# Shaping a nanobody against a Mesorhizobium thioesterase

The target is a thioesterase from an unclassified Mesorhizobium, possibly just one domain of the protein. The site combines a helical face rich in charged residues, a loop with exposed hydrophobic side chains, and neighbouring strands.

Target sequence: MDATRRFATMVTDDLIDGYGHMNMAHYLGAFSRAADVRLDDAIRLGPDGSIVSGLVTAEARVAYKKEAMRGDDLLLTTWIADLDEKRVHVAQTMVRGDGALLSTAEQLLLNFSLLSRRVEPFLPGVMAELGRLAEVDSGTFDPGLVSRRMGIRRMV

Starting nanobody, 117 residues: EVQLVESGGGLVQPGGSLRLSCVGSGRLDSSFPLGWYRQAPGQEPEFLARILRSGRATYADSVKGRFTISRDLAKSTVYLQMDYLKPEDTAVYYCNAFSFRSMEEAWGQGTQVTVSS

The predicted pose of the binder on its target:
Amino acid sequence: MDATRRFATMVTDDLIDGYGHMNMAHYLGAFSRAADVRLDDAIRLGPDGSIVSGLVTAEARVAYKKEAMRGDDLLLTTWIADLDEKRVHVAQTMVRGDGALLSTAEQLLLNFSLLSRRVEPFLPGVMAELGRLAEVDSGTFDPGLVSRRMGIRRMV
Amino acid sequence: EVQLVESGGGLVQPGGSLRLSCVGSGRLDSSFPLGWYRQAPGQEPEFLARILRSGRATYADSVKGRFTISRDLAKSTVYLQMDYLKPEDTAVYYCNAFSFRSMEEAWGQGTQVTVSS
């Protein structure tokens, strides 16, 4: 389970913009792939093996600290910062192979059903596993990775 | 882009075994759930198995206990081990990748499996 906290990738030529560095949109792409790795258990399959539901991004914040260049090795880390019955809030970092912090992100993800075309609660088994991962992540990441303006609001 | 190539099909006796491979062109990363389907002439395509990025697998009831899906992330390869083959397993076998985020789907060209004396 801890293996899904990390996602390794590399900056390839197709990610480079006209200024010679990784395009800002591709940072979010990498963060989205890393989140998918951490949250793979949220995918639900139908009896015919089709994917029936999964997580879609409702909000994202990316902070760009240093540029990523062609050929850089990247290690992304994803923590579950908060969770309710249908939403996940994640905090993320992107670190280069030399240890430099290149970027941070947070995302608010919603459990979306292709069958109903609506946001729906996680299945109980999925909710239990995500809750376990959230407990493992609690207190293990810099709380400054998440902003006060994003997250799961709870009435009362 | 993801390109998938199946191999390992062939002629096998009833009760025999085959292992199919699905290799992605270039480097497949761990972001795509991968699955196997089959289709016999005049039949609807049939789901067999899918493996998620975490390694969690789902099987159709028709092959559970006889077929095993696995993956080697370092080689960007997915395998389907097929044991106790029967004549009704005769079909073209396809590897499939699906991205939930983009709703994109990729299919291989298929590999023929024939189970016959």
């Amino acid at each position: 389970m801890d293996a899904t906290r990390r996602f390794a990738t590399m900056v390839t030529d197709d990610l480079i913009d006209g200024y010679g560095h990784m395009n800002m949109a591709h940072y979010l792409g990498a963060f989205s792939r890393a989140a998918d790795v951490r949250l793979d258990d949220a995918i639900r399959l139908g009896p015919d093996g089709s994917i029936v539901s999964g997580l879609v991004t409702a909000e994202a914040r990316v902070a760009y600290k240093k540029e990523a260049m062609r050929g850089d090795d990247l290690l992304l880390t994803t923590w579950i910062a908060d969770l309710d019955e249908k939403r996940v809030h994640v905090a993320q970092t992107m670190v280069r192979g030399d240890g430099a912090l290149l970027s941070t992100a947070e995302q608010l993800l919603l459990n979306f059903s292709l069958l109903s075309r609506r946001v729906e609660p996680f299945l109980p088994g999925v909710m239990a596993e995500l809750g376990r991962l959230a407990e493992v992540d609690s207190g293990t990441f810099d709380p400054g990775l998440v902003s006060r303006r994003m997250g799961i609001r709870r009435m009362v | 882009e993801v390109q998938l190539v199946e191999s390992g099909g062939g002629l096998v006796q009833p009760g025999g075994s085959l292992r199919l491979s699905c290799v992605g062109s270039g480097r497949l990363d761990s972001s795509f759930p991968l699955g196997w389907y089959r289709q016999a002439p005049g039949q609807e395509p049939e789901f067999l198995a899918r493996i998620l990025r975490s390694g969690r697998a789902t099987y159709a009831d028709s092959v559970k206990g006889r077929f095993t899906i696995s993956r080697d992330l370092a080689k960007s390869t997915v395998y389907l081990q097929m044991d106790y083959l029967k004549p009704e397993d005769t079909a073209v076998y396809y590897c499939n990748a699906f991205s939930f985020r983009s709703m994109e789907e990729a299919w291989g060209q298929g590999t023929q499996v024939t189970v016959s004396s």

All structures and binding outcomes here are computational predictions, and nothing has been measured. Numbering runs sequentially along each chain, without an antibody scheme. Changes are always in the binder, and each design is built on and compared with the running best.

## The helical face

What does D29N/L52I/F98Y do? In CDR1, D29 forms a salt bridge with target R33. L52 in CDR2 rests against target D40, and F98 in CDR3 against target I51.

Result: The design is about level by the score and is not kept. N29 has no steady contact, I52 touches target D40 and L45, and Y98 still meets I51. The salt bridge may be dispensable, or its loss offset.

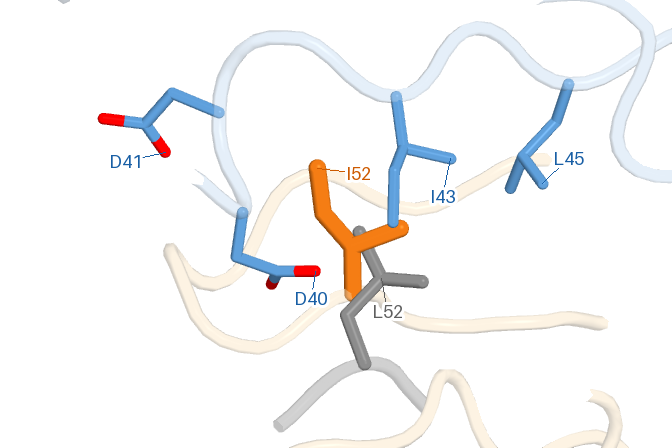
L52I beside target D40, D41, I43 and L45, with the old side chain gray, the new one orange and target residues blue. Throughout, dashed lines are the polar contacts of just the one model drawn; the discussion ignores those that don't recur across predictions.

How about D29F/R53K/S54M? Besides the D29 bridge, this involves CDR2's R53, which lies against target V37 and D40, and S54, which grazes D40 and D41.

Result: This is a poorer predicted binder. It cannot be placed reliably on the target, so contacts offer no explanation.

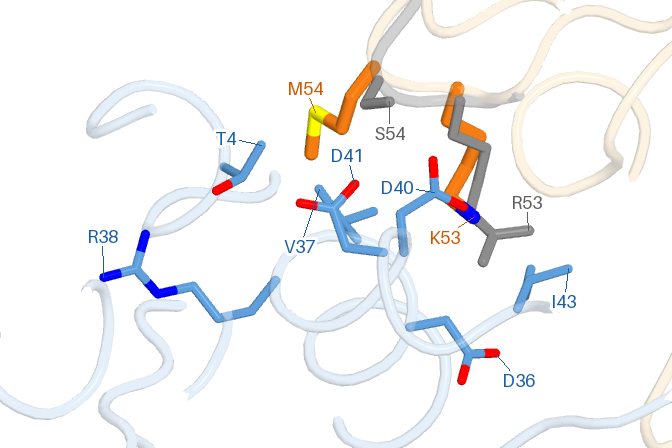
R53K/S54M laid onto the earlier pose, near target V37, D40 and D41.

Can lysine stand in for arginine in R101K? This CDR3 residue touches target S32, forms a salt bridge with D36 and hydrogen-bonds to T57.

Result: The modelled interaction hardly changes, and R101 stays. Lysine hydrogen-bonds to target S32 and T57, with a backbone hydrogen bond to D36. These may compensate for the lost salt bridges here and at binder D29.

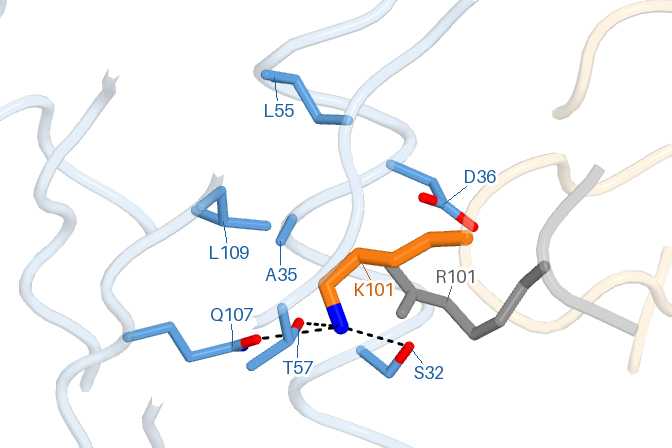
R101K among target S32, D36 and T57.

## CDR2 and the neighbouring loop

What follows from P33W/L52A/T58Y? Binder P33 in CDR1 sits against target I51, while CDR2's L52 and T58 meet target D40 and L45, respectively.

Result: The modelled interface deteriorates sharply, with no dependable pose. Crowding by the new rings or loss of leucine's bulk could be responsible.

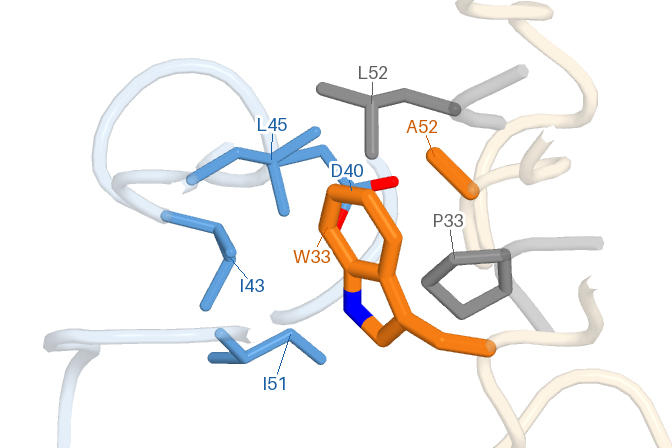
P33W/L52A near target D40, I43, L45 and I51.

How does R50H/R56Q/F100T fare? In CDR2, R50 touches target L45 and hydrogen-bonds to the G49 backbone, while R56 pairs with target D41. CDR3's F100 covers target I51, S53, G54, V56 and L114.

Result: The combination is expected to hurt badly, and no convincing pose emerges. Threonine is probably too small to replace the ring, though both arginines are also gone.

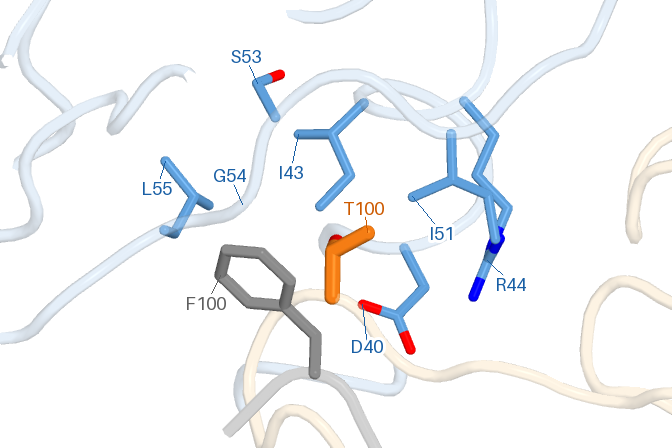
F100T near target I43, I51, S53 and G54.

What about R53K alone? The arginine leans on target V37 and D40, and its backbone hydrogen-bonds to D40.

Result: Predicted binding is much the same, so the change is left out. Lysine preserves those contacts and reaches target T4. This points to D29F, S54M or the combination as the cause of the earlier decline.

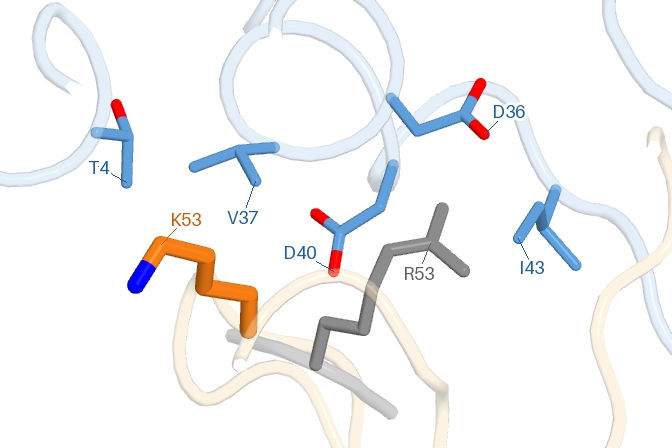
R53K beside target T4, V37 and D40.

And R53F/S54D/F98Y? Binder R53 and S54 face the target helix around D40, while F98 contacts target I51.

Result: The design is inferior by the score, and its placement is uncertain. One plausible reason is that it removes a positive charge and adds a negative one beside the target's acidic D40 and D41.

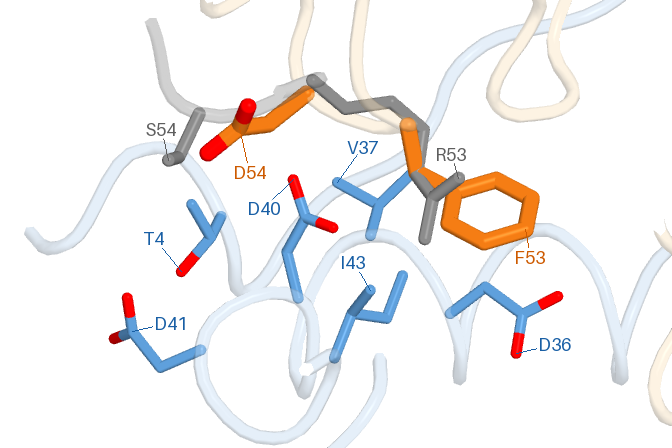
R53F/S54D near target V37, D40 and D41.

## CDR1 and CDR2 along the helix

What happens with D29G, which removes the side chain paired with target R33?

Result: The modelled interface improves, and this becomes the running best. Glycine makes no steady contact, but binder R27 now rests on target R33 and L52 reaches I43, while T58 leaves L45. Glycine's backbone freedom may let CDR1 settle differently.

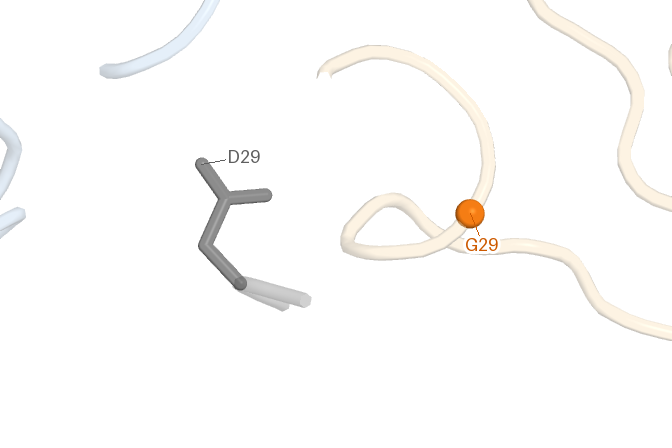
D29G with the old binder laid onto the new pose, and no target residue close enough to draw.

Where does S30L/R53H/S54A lead? CDR1's S30 only brushes target R33, and R53 lies against V37 and D40. In the current pose, S54 hydrogen-bonds to target D40 and D41.

Result: It is a better predicted binder, and all three changes carry forward. H53 hydrogen-bonds to target D36 and D40, A54 keeps a backbone bond to D40, and L30 has no stable contact. The compact, polar histidine ring may suit this acidic pair, but the changes arrive together.

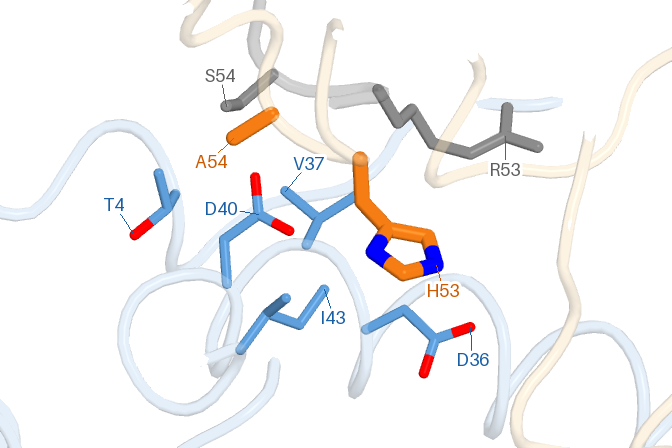
R53H/S54A by target D36, V37 and D40, with the old binder laid onto the new pose.

## CDR3 and the strands

What is the effect of R50K/R56T/F100L? Binder R50 now touches target L45 and I51 as well as the G49 backbone. R56 pairs with target D41, and F100 spans I51, L114 and the adjacent strand.

Result: The modelled interaction gets much weaker. The pose shifts, L100 retains only target I51, and T56 has no steady partner, although K50 keeps the G49 bond. Lost aromatic coverage is a likely contributor, though it is not isolated.

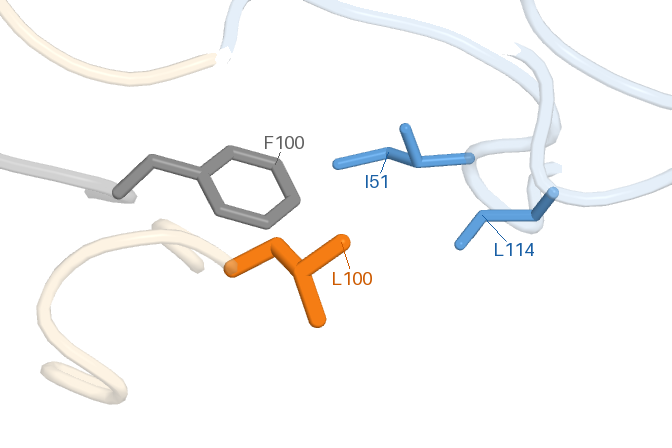
F100L near target I51 and L114, with the old binder laid onto the new pose.

How does the interface respond to R50Y/A54K/R101H? Binder R50 engages target L45, G49 and I51, A54 sits on D40, and R101 links S32, D36 and T57.

Result: This design is far inferior by the score. Y50 loses target G49 and I51, and binder H53 loses a hydrogen bond to D40. K54 gains a salt bridge with target D41, apparently too little to compensate, while H101 hydrogen-bonds to D36.

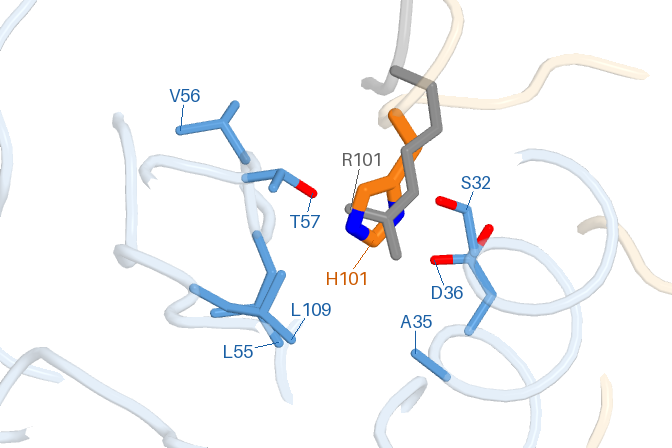
R101H near target S32, D36 and T57.

What does R101H do by itself, replacing the arginine that bridges to target D36 and bonds to T57?

Result: There is little change by the score, and arginine is retained. Histidine touches target S32 and hydrogen-bonds to D36, so a salt bridge seems optional here. The previous decline more likely comes from R50Y, A54K or the combination.

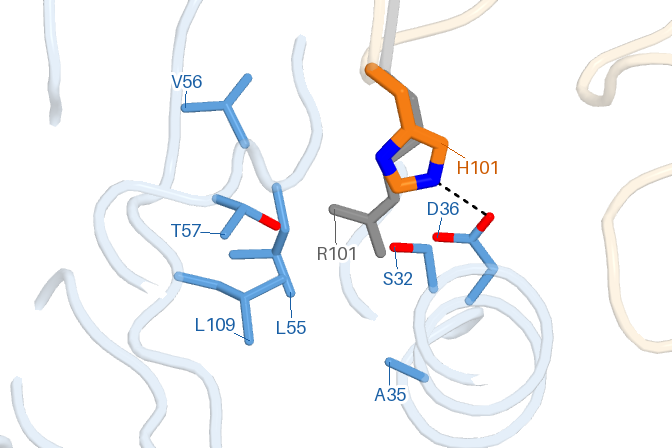
R101H alone, beside target S32, D36 and T57.

## From D40 to I51

What if H53R restores the original residue? Histidine currently hydrogen-bonds to target D36 and D40 and touches V37.

Result: The reversal gives a far poorer predicted binder. Arginine still meets target D36 and V37 and keeps the backbone bond to D40, but the side-chain hydrogen bonds disappear. In this background, their geometry appears to matter more than positive charge.

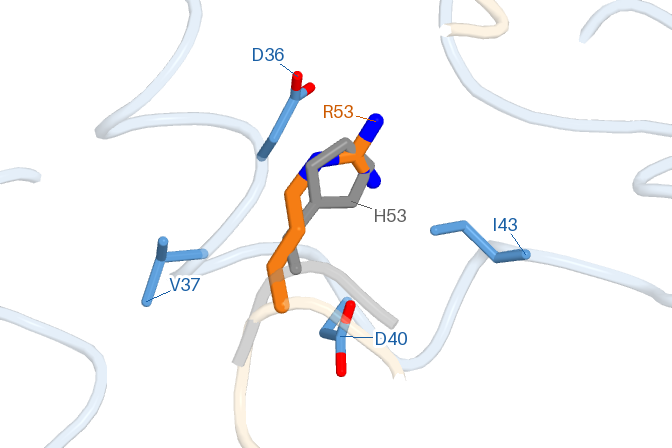
H53R against target D36, V37 and D40.

How does L52D play out? The leucine nestles against target D40 and I43.

Result: The modelled interface deteriorates severely, leaving no trustworthy pose. Aspartate would put a negative charge beside target D40 and remove hydrophobic cover from I43, both probably costly.

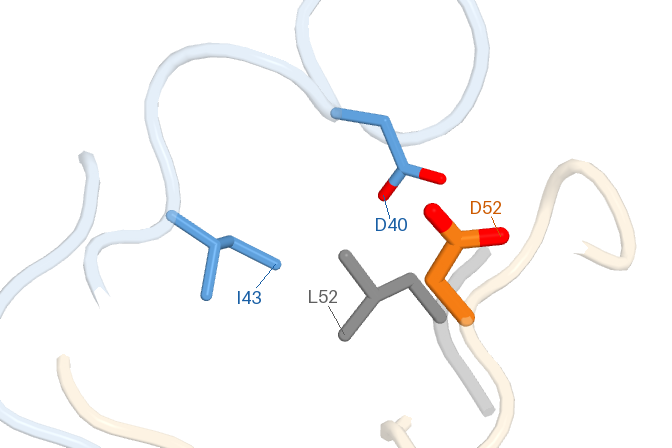
L52D laid onto the earlier pose, near target D40 and I43.

What comes of P33L? The proline now contacts both target I43 and I51.

Result: The change is expected to help and joins the running best. Leucine touches the same isoleucines, perhaps filling the space between them more fully. Elsewhere, binder F100 reaches target I43, R27 forms a salt bridge with D14, and R101 bonds to the L55 backbone.

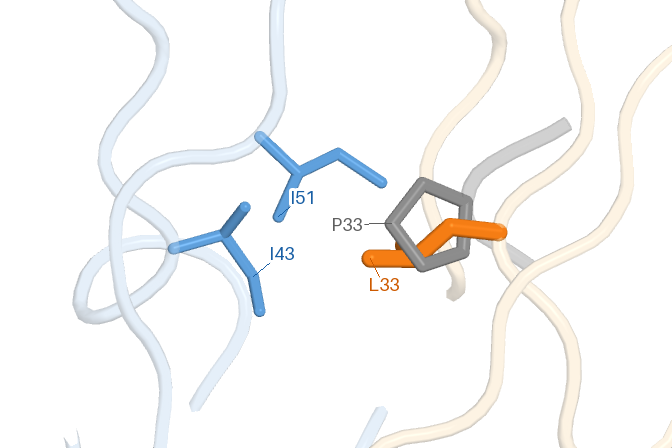
P33L with target I43 and I51.

How does R27K/R50Y/F98A compare? CDR1's R27 pairs with target D14, R50 engages L45, G49 and I51, and F98 lies against I51 and L114.

Result: Predicted binding is far weaker. K27 keeps the salt bridge, but Y50 loses the G49 hydrogen bond, A98 scarcely reaches I51, and binder L33 and F100 both leave target I43. The hydrophobic cluster seems to loosen, though no single change can be blamed.

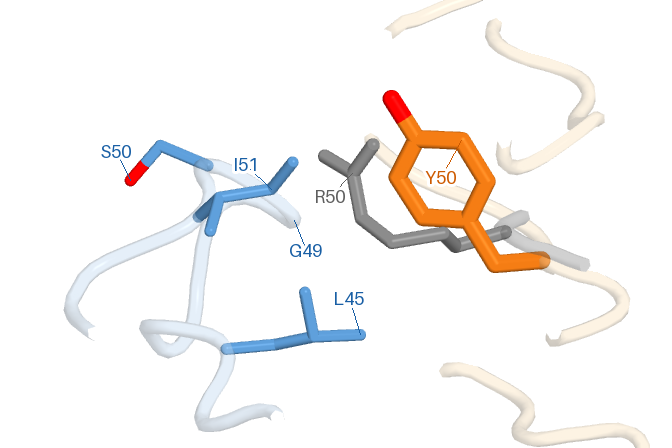
R50Y near target L45, G49, S50 and I51.

## What this target wants

The best design carries D29G/S30L/P33L/R53H/S54A. It is a far better predicted binder than the start, with a confidently modelled interface.

Final sequence: EVQLVESGGGLVQPGGSLRLSCVGSGRLGLSFLLGWYRQAPGQEPEFLARILHAGRATYADSVKGRFTISRDLAKSTVYLQMDYLKPEDTAVYYCNAFSFRSMEEAWGQGTQVTVSS

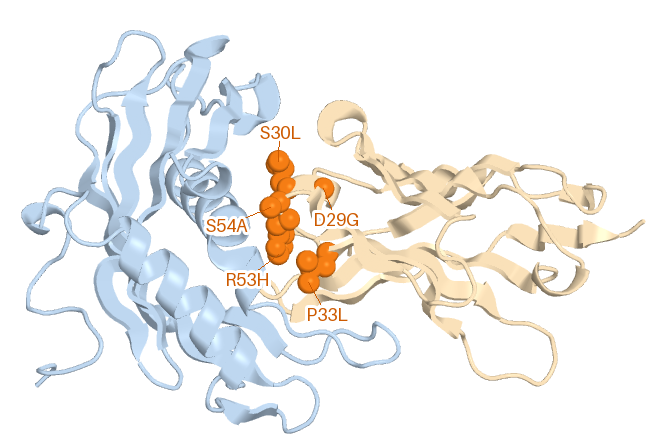
The final complex, with the target pale blue, the binder pale orange and side chains that differ from the start as orange spheres.

The predictions favor hydrophobic cover over target I43, I51 and L114, shared among binder L33, L52, F98 and F100. Binder R50 adds a hydrogen bond to the target G49 backbone. Every design that replaces R50 or F100 scores far lower, although always with other changes alongside.

On the acidic helix, the models prefer histidine at binder position 53, hydrogen-bonded to target D40, with the small A54 beside it. Position 101 accepts arginine, lysine or histidine, each offering a polar contact to target D36. In CDR1, glycine at 29 is favored over aspartate despite the lost salt bridge.

The clearest things to avoid, by these predictions, are aspartate at binder position 52 and a return to arginine at 53 in the improved background. Shrinking the CDR3 aromatics or enlarging position 54 also looks risky, on the less direct evidence of combined changes.